The starting design is a 74-residue helical minibinder that lies across the strands of a DUF4352 domain-containing protein from Bacteroidota. Its first helix supplies most of the contacts, with help from the third. Every structure and outcome here is computed, and nothing has been measured.

Target: MKRSSLYFLPLLLLLSFFACNTEKKEEVVEKKRIFEGFHPLMDEIVRSKKGVFRGLELNAKIEDIKTTETVQPVEAEKDRLYFEYVADSTTTYSIDYTIHNDSLEEINVQINCTDLELSSYLFCDLKDYYANKLPNPIEDQGAVVYNCYEGQRKPFVVTLSDNSTPSQGIINMVIYKDK

Starting binder: SRRRTRAAIIRLYYRMVYREFRRYLRENGIDYEELGDRIPAAFAAFLLQNPGYSPETKAEIVEVLREKLAERAA

Folding the sequences together gives this model.
Amino acid sequence: MKRSSLYFLPLLLLLSFFACNTEKKEEVVEKKRIFEGFHPLMDEIVRSKKGVFRGLELNAKIEDIKTTETVQPVEAEKDRLYFEYVADSTTTYSIDYTIHNDSLEEINVQINCTDLELSSYLFCDLKDYYANKLPNPIEDQGAVVYNCYEGQRKPFVVTLSDNSTPSQGIINMVIYKDK
Amino acid sequence: SRRRTRAAIIRLYYRMVYREFRRYLRENGIDYEELGDRIPAAFAAFLLQNPGYSPETKAEIVEVLREKLAERAA
């Protein structure tokens, strides 16, 4: 009677200890944040504070794009590299890189999310991120347009639009050289 | 400027349609590169079926494709 209760206490403590340690270790190692204060999907989708997207500048070479991406392209052509990602159970996205003479000319990102509130939150995070990075946004027809001239090397446009339907969150972003 | 902003928005629409066009071709086993000179007509026909754009906007989107193709040929 009294002995059986003593045997169960050590076992329960051991199980609790293993679960706690395992979760702590994995979270600490795998979850260093890049975009503190933004949704974790910003870390997955944007991945770097450098460059215009994922550490890339416009005029990056094809090899830089291939080094940056962690999956094989769905379509690969001389002038185009197209990637599709599954971020989680609600969110997928695609990245279309347009290239001319081994020089990155345009980036097209589409994010699809079945959770409309998450989609709206993420759109605001992208908007806030690029607003801090680029001056003087213009909102027109449901799109936010950023024009940036940082000397001769960085004349570019970022266009960010929420194209969601009642059943699907959809965010589009296009980054390109302006002339 | 308003012209620059509209051009940016039309380019965004072009990229949305272009993505869906390429997906349609892939899903139907059609090789984009093999279309060659038929790309503008195939793209325009695909876009014509989309109820989300006015005829004027569709014309502007097709013109972006033509400009991109001409740029590549030069």
């Amino acid at each position: 009677m009294k002995r059986s209760s003593l045997y169960f206490l050590p076992l329960l403590l051991l199980l609790s200890f293993f679960a706690c340690n395992t979760e702590k270790k994995e979270e600490v190692v795998e979850k260093k944040r890049i975009f503190e204060g933004f949704h974790p999907l910003m870390d997955e989708i944007v991945r770097s504070k450098k460059g215009v997207f994922r550490g890339l500048e416009l005029n990056a070479k094809i090899e830089d794009i291939k080094t940056t991406e962690t999956v094989q392209p769905v379509e690969a052509e001389k002038d185009r590299l197209y990637f599709e990602y599954v971020a989680d159970s609600t969110t997928t996205y695609s990245i279309d890189y347009t290239i001319h003479n081994d020089s990155l000319e345009e980036i097209n990102v589409q994010i699809n999310c079945t959770d409309l509130e998450l989609s709206s939150y993420l759109f605001c995070d992208l908007k806030d991120y690029y607003a801090n990075k680029l001056p003087n946004p213009i909102e027109d027809q449901g799109a936010v347009v950023y024009n940036c001239y940082e000397g001769q090397r960085k004349p570019f446009v970022v266009t960010l639009s929420d194209n969601s339907t009642p059943s699907q969150g959809i965010i589009n972003m296009v980054i390109y050289k302006d002339k | 400027s308003r012209r620059r902003t509209r051009a940016a928005i039309i380019r965004l629409y072009y990229r949305m349609v272009y993505r869906e066009f390429r997906r349609y071709l892939r899903e139907n086993g059609i090789d984009y590169e093999e279309l060659g000179d038929r790309i503008p007509a195939a793209f325009a026909a695909f876009l014509l079926q989309n109820p989300g754009y006015s005829p004027e906007t569709k014309a502007e989107i097709v013109e972006v494709l033509r400009e991109k193709l001409a740029e590549r040929a030069a």

Each round makes a substitution in the best binder so far, called the template, and is judged against it.

## Round 1: Y18V

Binder Y18 rests against target R80. Does Y18V improve or worsen binding?

It worsens predicted binding. Valine finds no lasting partner, probably because it is too short to reach R80.

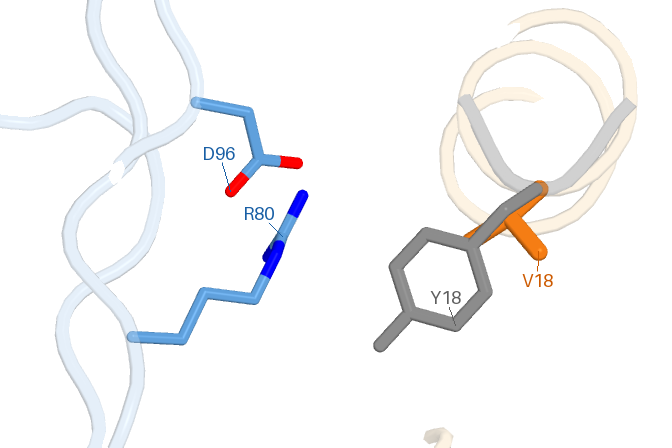
Y18V near target R80 and D96, with the old side chain gray, the new one orange and target residues blue. These views use one predicted model apiece and draw its polar contacts as dashes; the text counts only contacts that most of the models share.

## Round 2: R72E

Binder R72 forms salt bridges with target D79 and E105 and leans on H100. Is R72E likely to hurt the interaction?

Yes, it is predicted to hurt badly, leaving no reliable binding position. Those acidic partners probably repel glutamate.

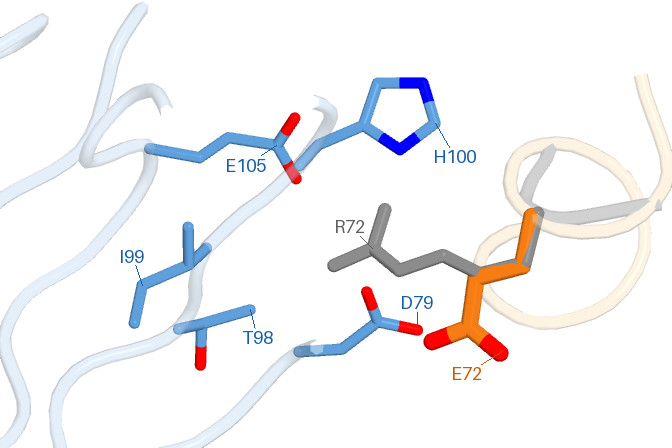
R72E overlaid on the template's pose, near target D79, H100 and E105.

## Round 3: R22Q

Binder R22 pairs with target E75 and E77 while lying against the like-charged R80. True or false: R22Q weakens binding?

True, predicted binding is far weaker, with no dependable placement. Neutral glutamine presumably cannot replace the salt bridges.

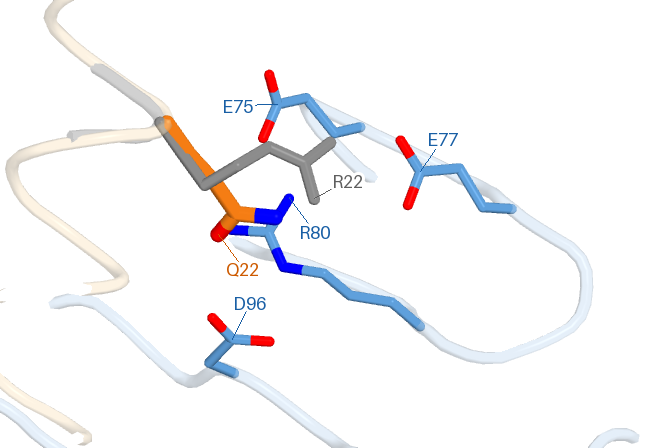
R22Q overlaid on the template's pose, near target E75, E77 and R80.

## Round 4: R4E

Binder R4 hydrogen-bonds to target Y149 and pairs with D178. Is binding better or worse with R4E?

Worse, in the prediction. Glutamate forms a salt bridge with target K154, which apparently does not repay the lost contacts.

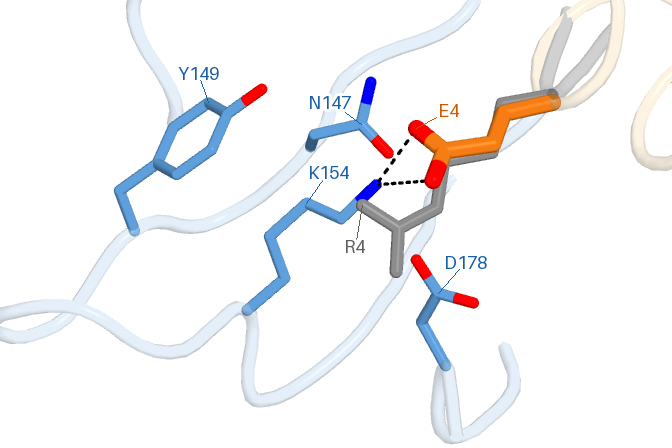
R4E near target Y149, K154 and D178.

## Round 5: R4L

Would R4L, replacing that same partner of target Y149 and D178, harm the interaction?

Yes, the predicted harm is large, and the binder's position becomes uncertain. Leucine may fare worse than glutamate because it offers no polar contact at all.

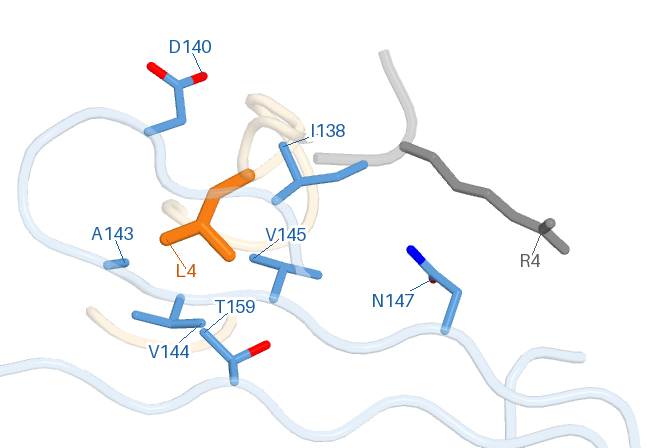
R4L overlaid on the template's pose, near target I138, D140 and V145.

## Round 6: R3E

Binder R3 has no lasting contact with the target. True or false: R3E makes a weaker binder?

False, it is predicted to bind far more strongly, and it becomes the template. E3 has no regular partner either, so contacts do not explain the gain. Possibly a negative charge stabilizes the start of this arginine-rich helix.

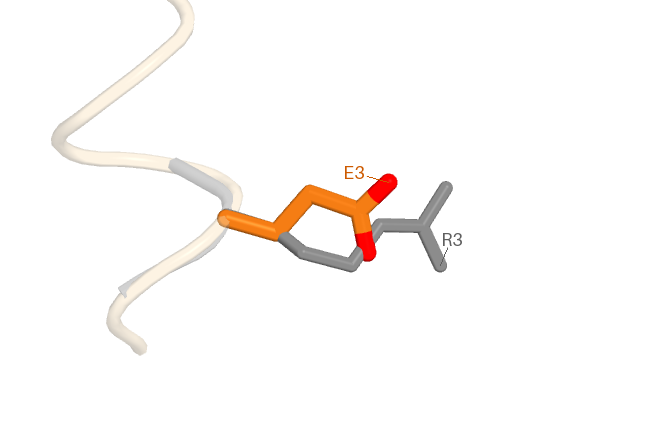
R3E, with no target residue near enough to draw.

## Round 7: Y13I

Binder Y13 only grazes target Q141. Does Y13I help or hinder binding?

It greatly hinders predicted binding, and no convincing arrangement emerges. So faint a contact does not explain this, though the ring may support the binder's own fold.

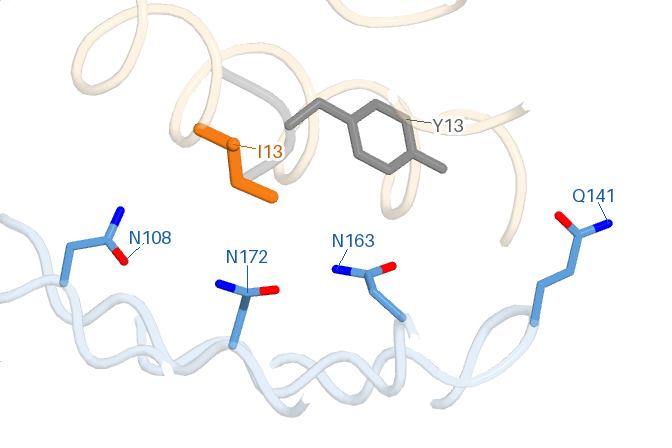
Y13I near target Q141, N163 and N172.

## Round 8: R26T

Binder R26 lies against target V74 and E75 and forms salt bridges with E75 and E84. Is R26T likely to do damage?

Yes, severe damage is predicted, with no trustworthy pose. Threonine probably lacks both the reach and the charge for this acidic patch.

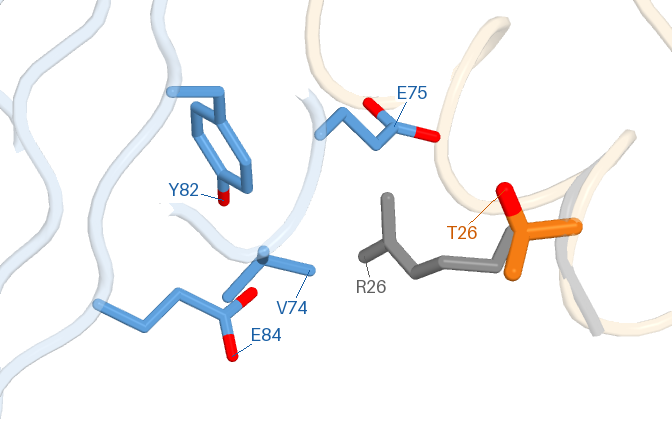
R26T overlaid on the template's pose, near target V74, E75 and E84.

## Round 9: T5V

Binder T5 sits against target D140. True or false: T5V weakens binding?

False, modelled binding strengthens, and T5V joins R3E in the template. V5 meets target I138 instead, while binder I9 loses touch with target Q141. Trading a hydroxyl for a methyl plausibly suits the nonpolar I138.

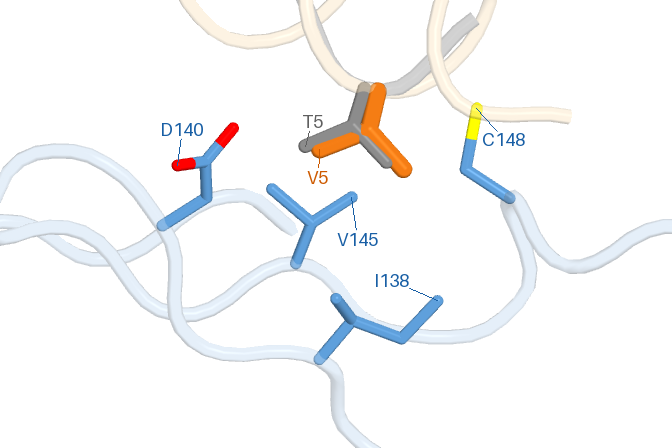
T5V near target I138, D140 and V145.

## Round 10: R22N

Binder R22 still bridges target E75 and E77 beside R80. Does R22N improve or worsen binding?

It worsens predicted binding sharply, leaving the placement unresolved. Asparagine, uncharged like glutamine and shorter still, probably cannot hold these glutamates.

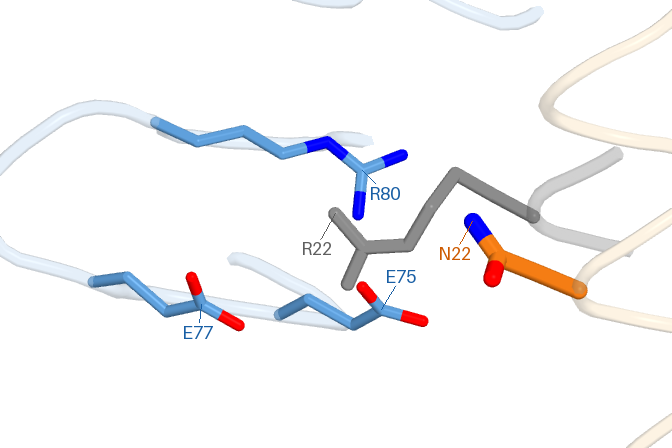
R22N near target E75, E77 and R80.

## Round 11: R11Q

Binder R11 pairs with target E106 and rests on Y176. Should R11Q hurt the interaction?

Yes, a large loss is expected. Glutamine keeps the Y176 contact but not the salt bridge, suggesting that charge matters here. Binder K68 also loses target E105, and gains elsewhere, including binder R23 pairing with target E84, do not compensate.

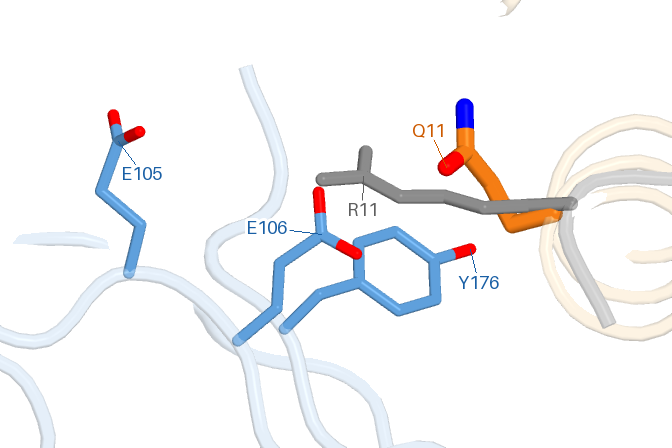
R11Q near target E105, E106 and Y176.

## Round 12: A8G

Binder A8 nestles against target V145. True or false: A8G makes a weaker binder?

True, much weaker by prediction. Glycine merely brushes target T159 and Y176. Removing the methyl probably leaves a gap and may loosen the helix.

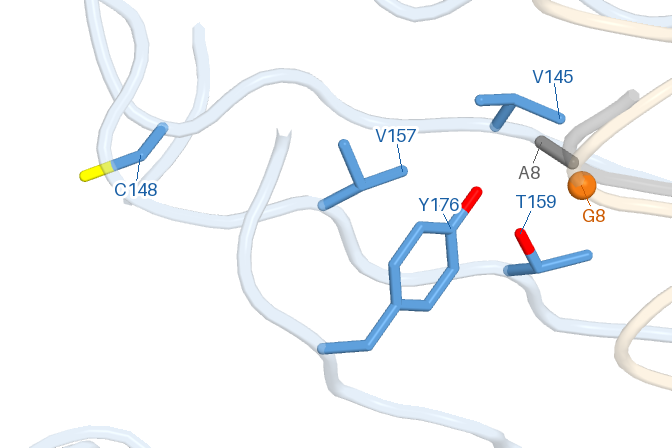
A8G near target V145, T159 and Y176.

## Round 13: R6K

Binder R6 has no regular partner on the target. Is binding better or worse with R6K?

Neither, the prediction looks neutral, and the template keeps R6. Lysine finds no partner either, though binder V5 picks up target D140. Keeping the charge away from the interface presumably changes little.

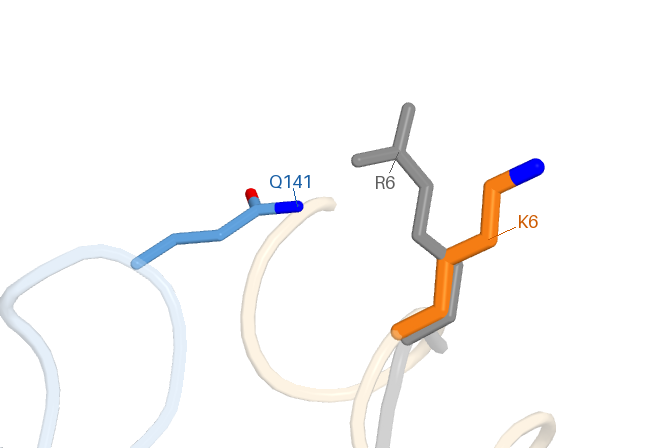
R6K near target Q141.

## Round 14: R72L

In the current template, binder R72 touches target D79 and forms a salt bridge with it. Is R72L likely to hurt?

Yes, predicted binding falls. Leucine still touches D79 but cannot pair with its charge. Together with R72E, this suggests a preference for positive charge here.

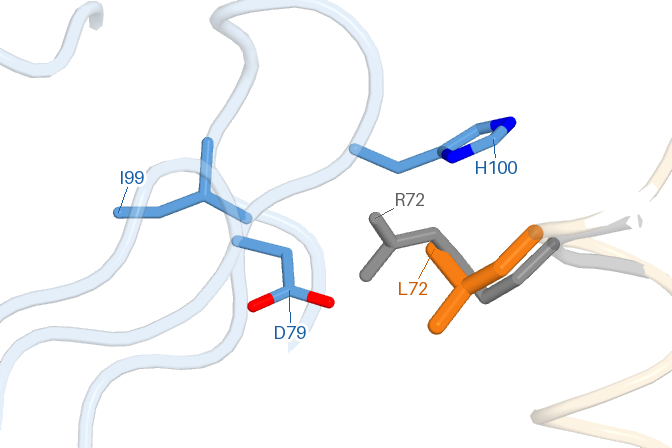
R72L near target D79, I99 and H100.

## Round 15: M16R

Binder M16 fits against target N163 and N172. True or false: M16R weakens binding?

True, computed binding drops steeply, with no settled pose. This uncharged spot may not accommodate a bulkier, charged side chain.

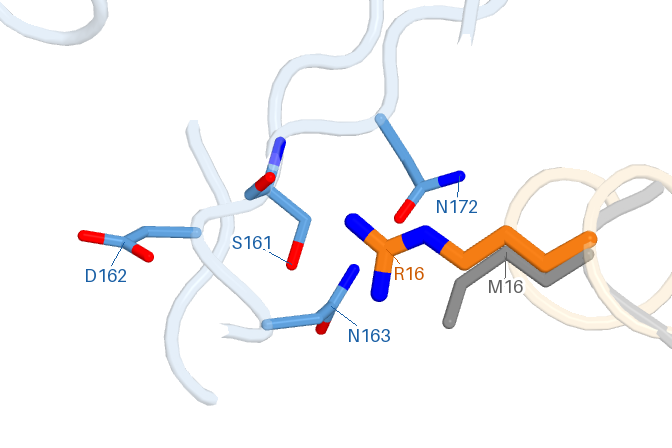
M16R overlaid on the template's pose, near target S161, N163 and N172.

## Round 16: R15Q

Binder R15 pairs with target E106, hydrogen-bonds to T98 and contacts N108 and V174. Does R15Q improve or worsen binding?

Neither, predicted binding is about the same, so R15 stays. Glutamine keeps the packing and a backbone hydrogen bond with target N108. Its new hydrogen bonds to E106 and N108 seem to offset the lost salt bridge and T98 bond.

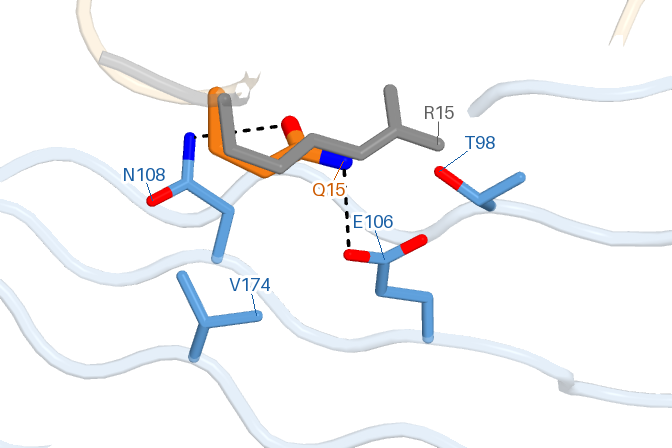
R15Q near target T98, E106, N108 and V174.

## Round 17: R22Y

Would R22Y, replacing the arginine that meets target E75, E77 and R80, harm the interaction?

Yes, the predicted harm is large, and the binder cannot be placed reliably. Tyrosine has bulk but, like glutamine and asparagine, lacks the positive charge this site seems to need.

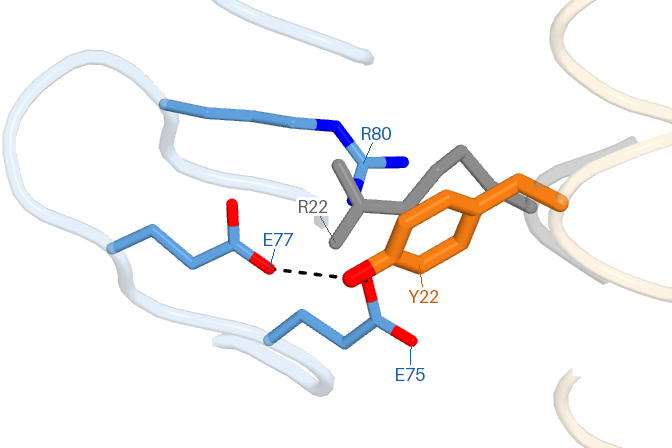
R22Y near target E75, E77 and R80.

## What does this target want from a binder?

The best design carries R3E and T5V and is predicted to bind far better than the start, with a confidently modelled interface.

Final binder: SRERVRAAIIRLYYRMVYREFRRYLRENGIDYEELGDRIPAAFAAFLLQNPGYSPETKAEIVEVLREKLAERAA

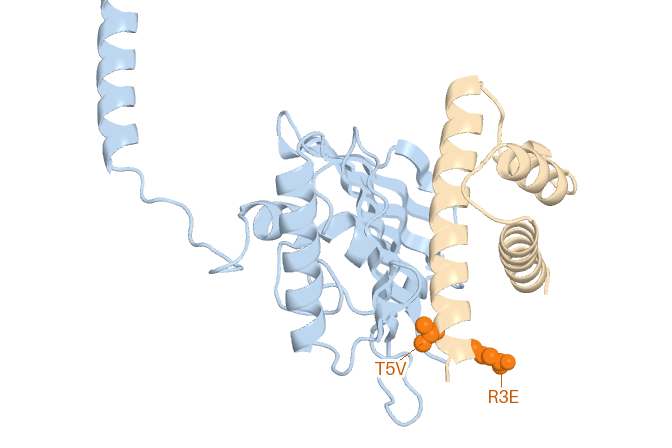
The final complex, with the target pale blue, the binder pale orange and the R3E and T5V side chains as orange spheres.

The predictions favor long, positive side chains facing the target's acidic residues: binder R11 at target E106, R22 at E75 and E77, R26 at E75 and E84, and R72 at D79. Binder position 15 is more forgiving, accepting a glutamine that hydrogen-bonds.

They also favor close, nonpolar packing along the first helix: binder V5 on target I138, A8 on V145, and M16 on N163 and N172. Binder I9, L12 and R19 share this face but are untested. Tyrosine beats the branched replacements tried at binder positions 13 and 18, and glutamate beats arginine at position 3 without any lasting target contact.

The predictions argue against removing the positive charge at binder positions 11, 22, 26 or 72, shrinking A8 to glycine, or putting arginine at 16. Replacing binder R4 is also costly in the starting design, although it is not among the final interface contacts.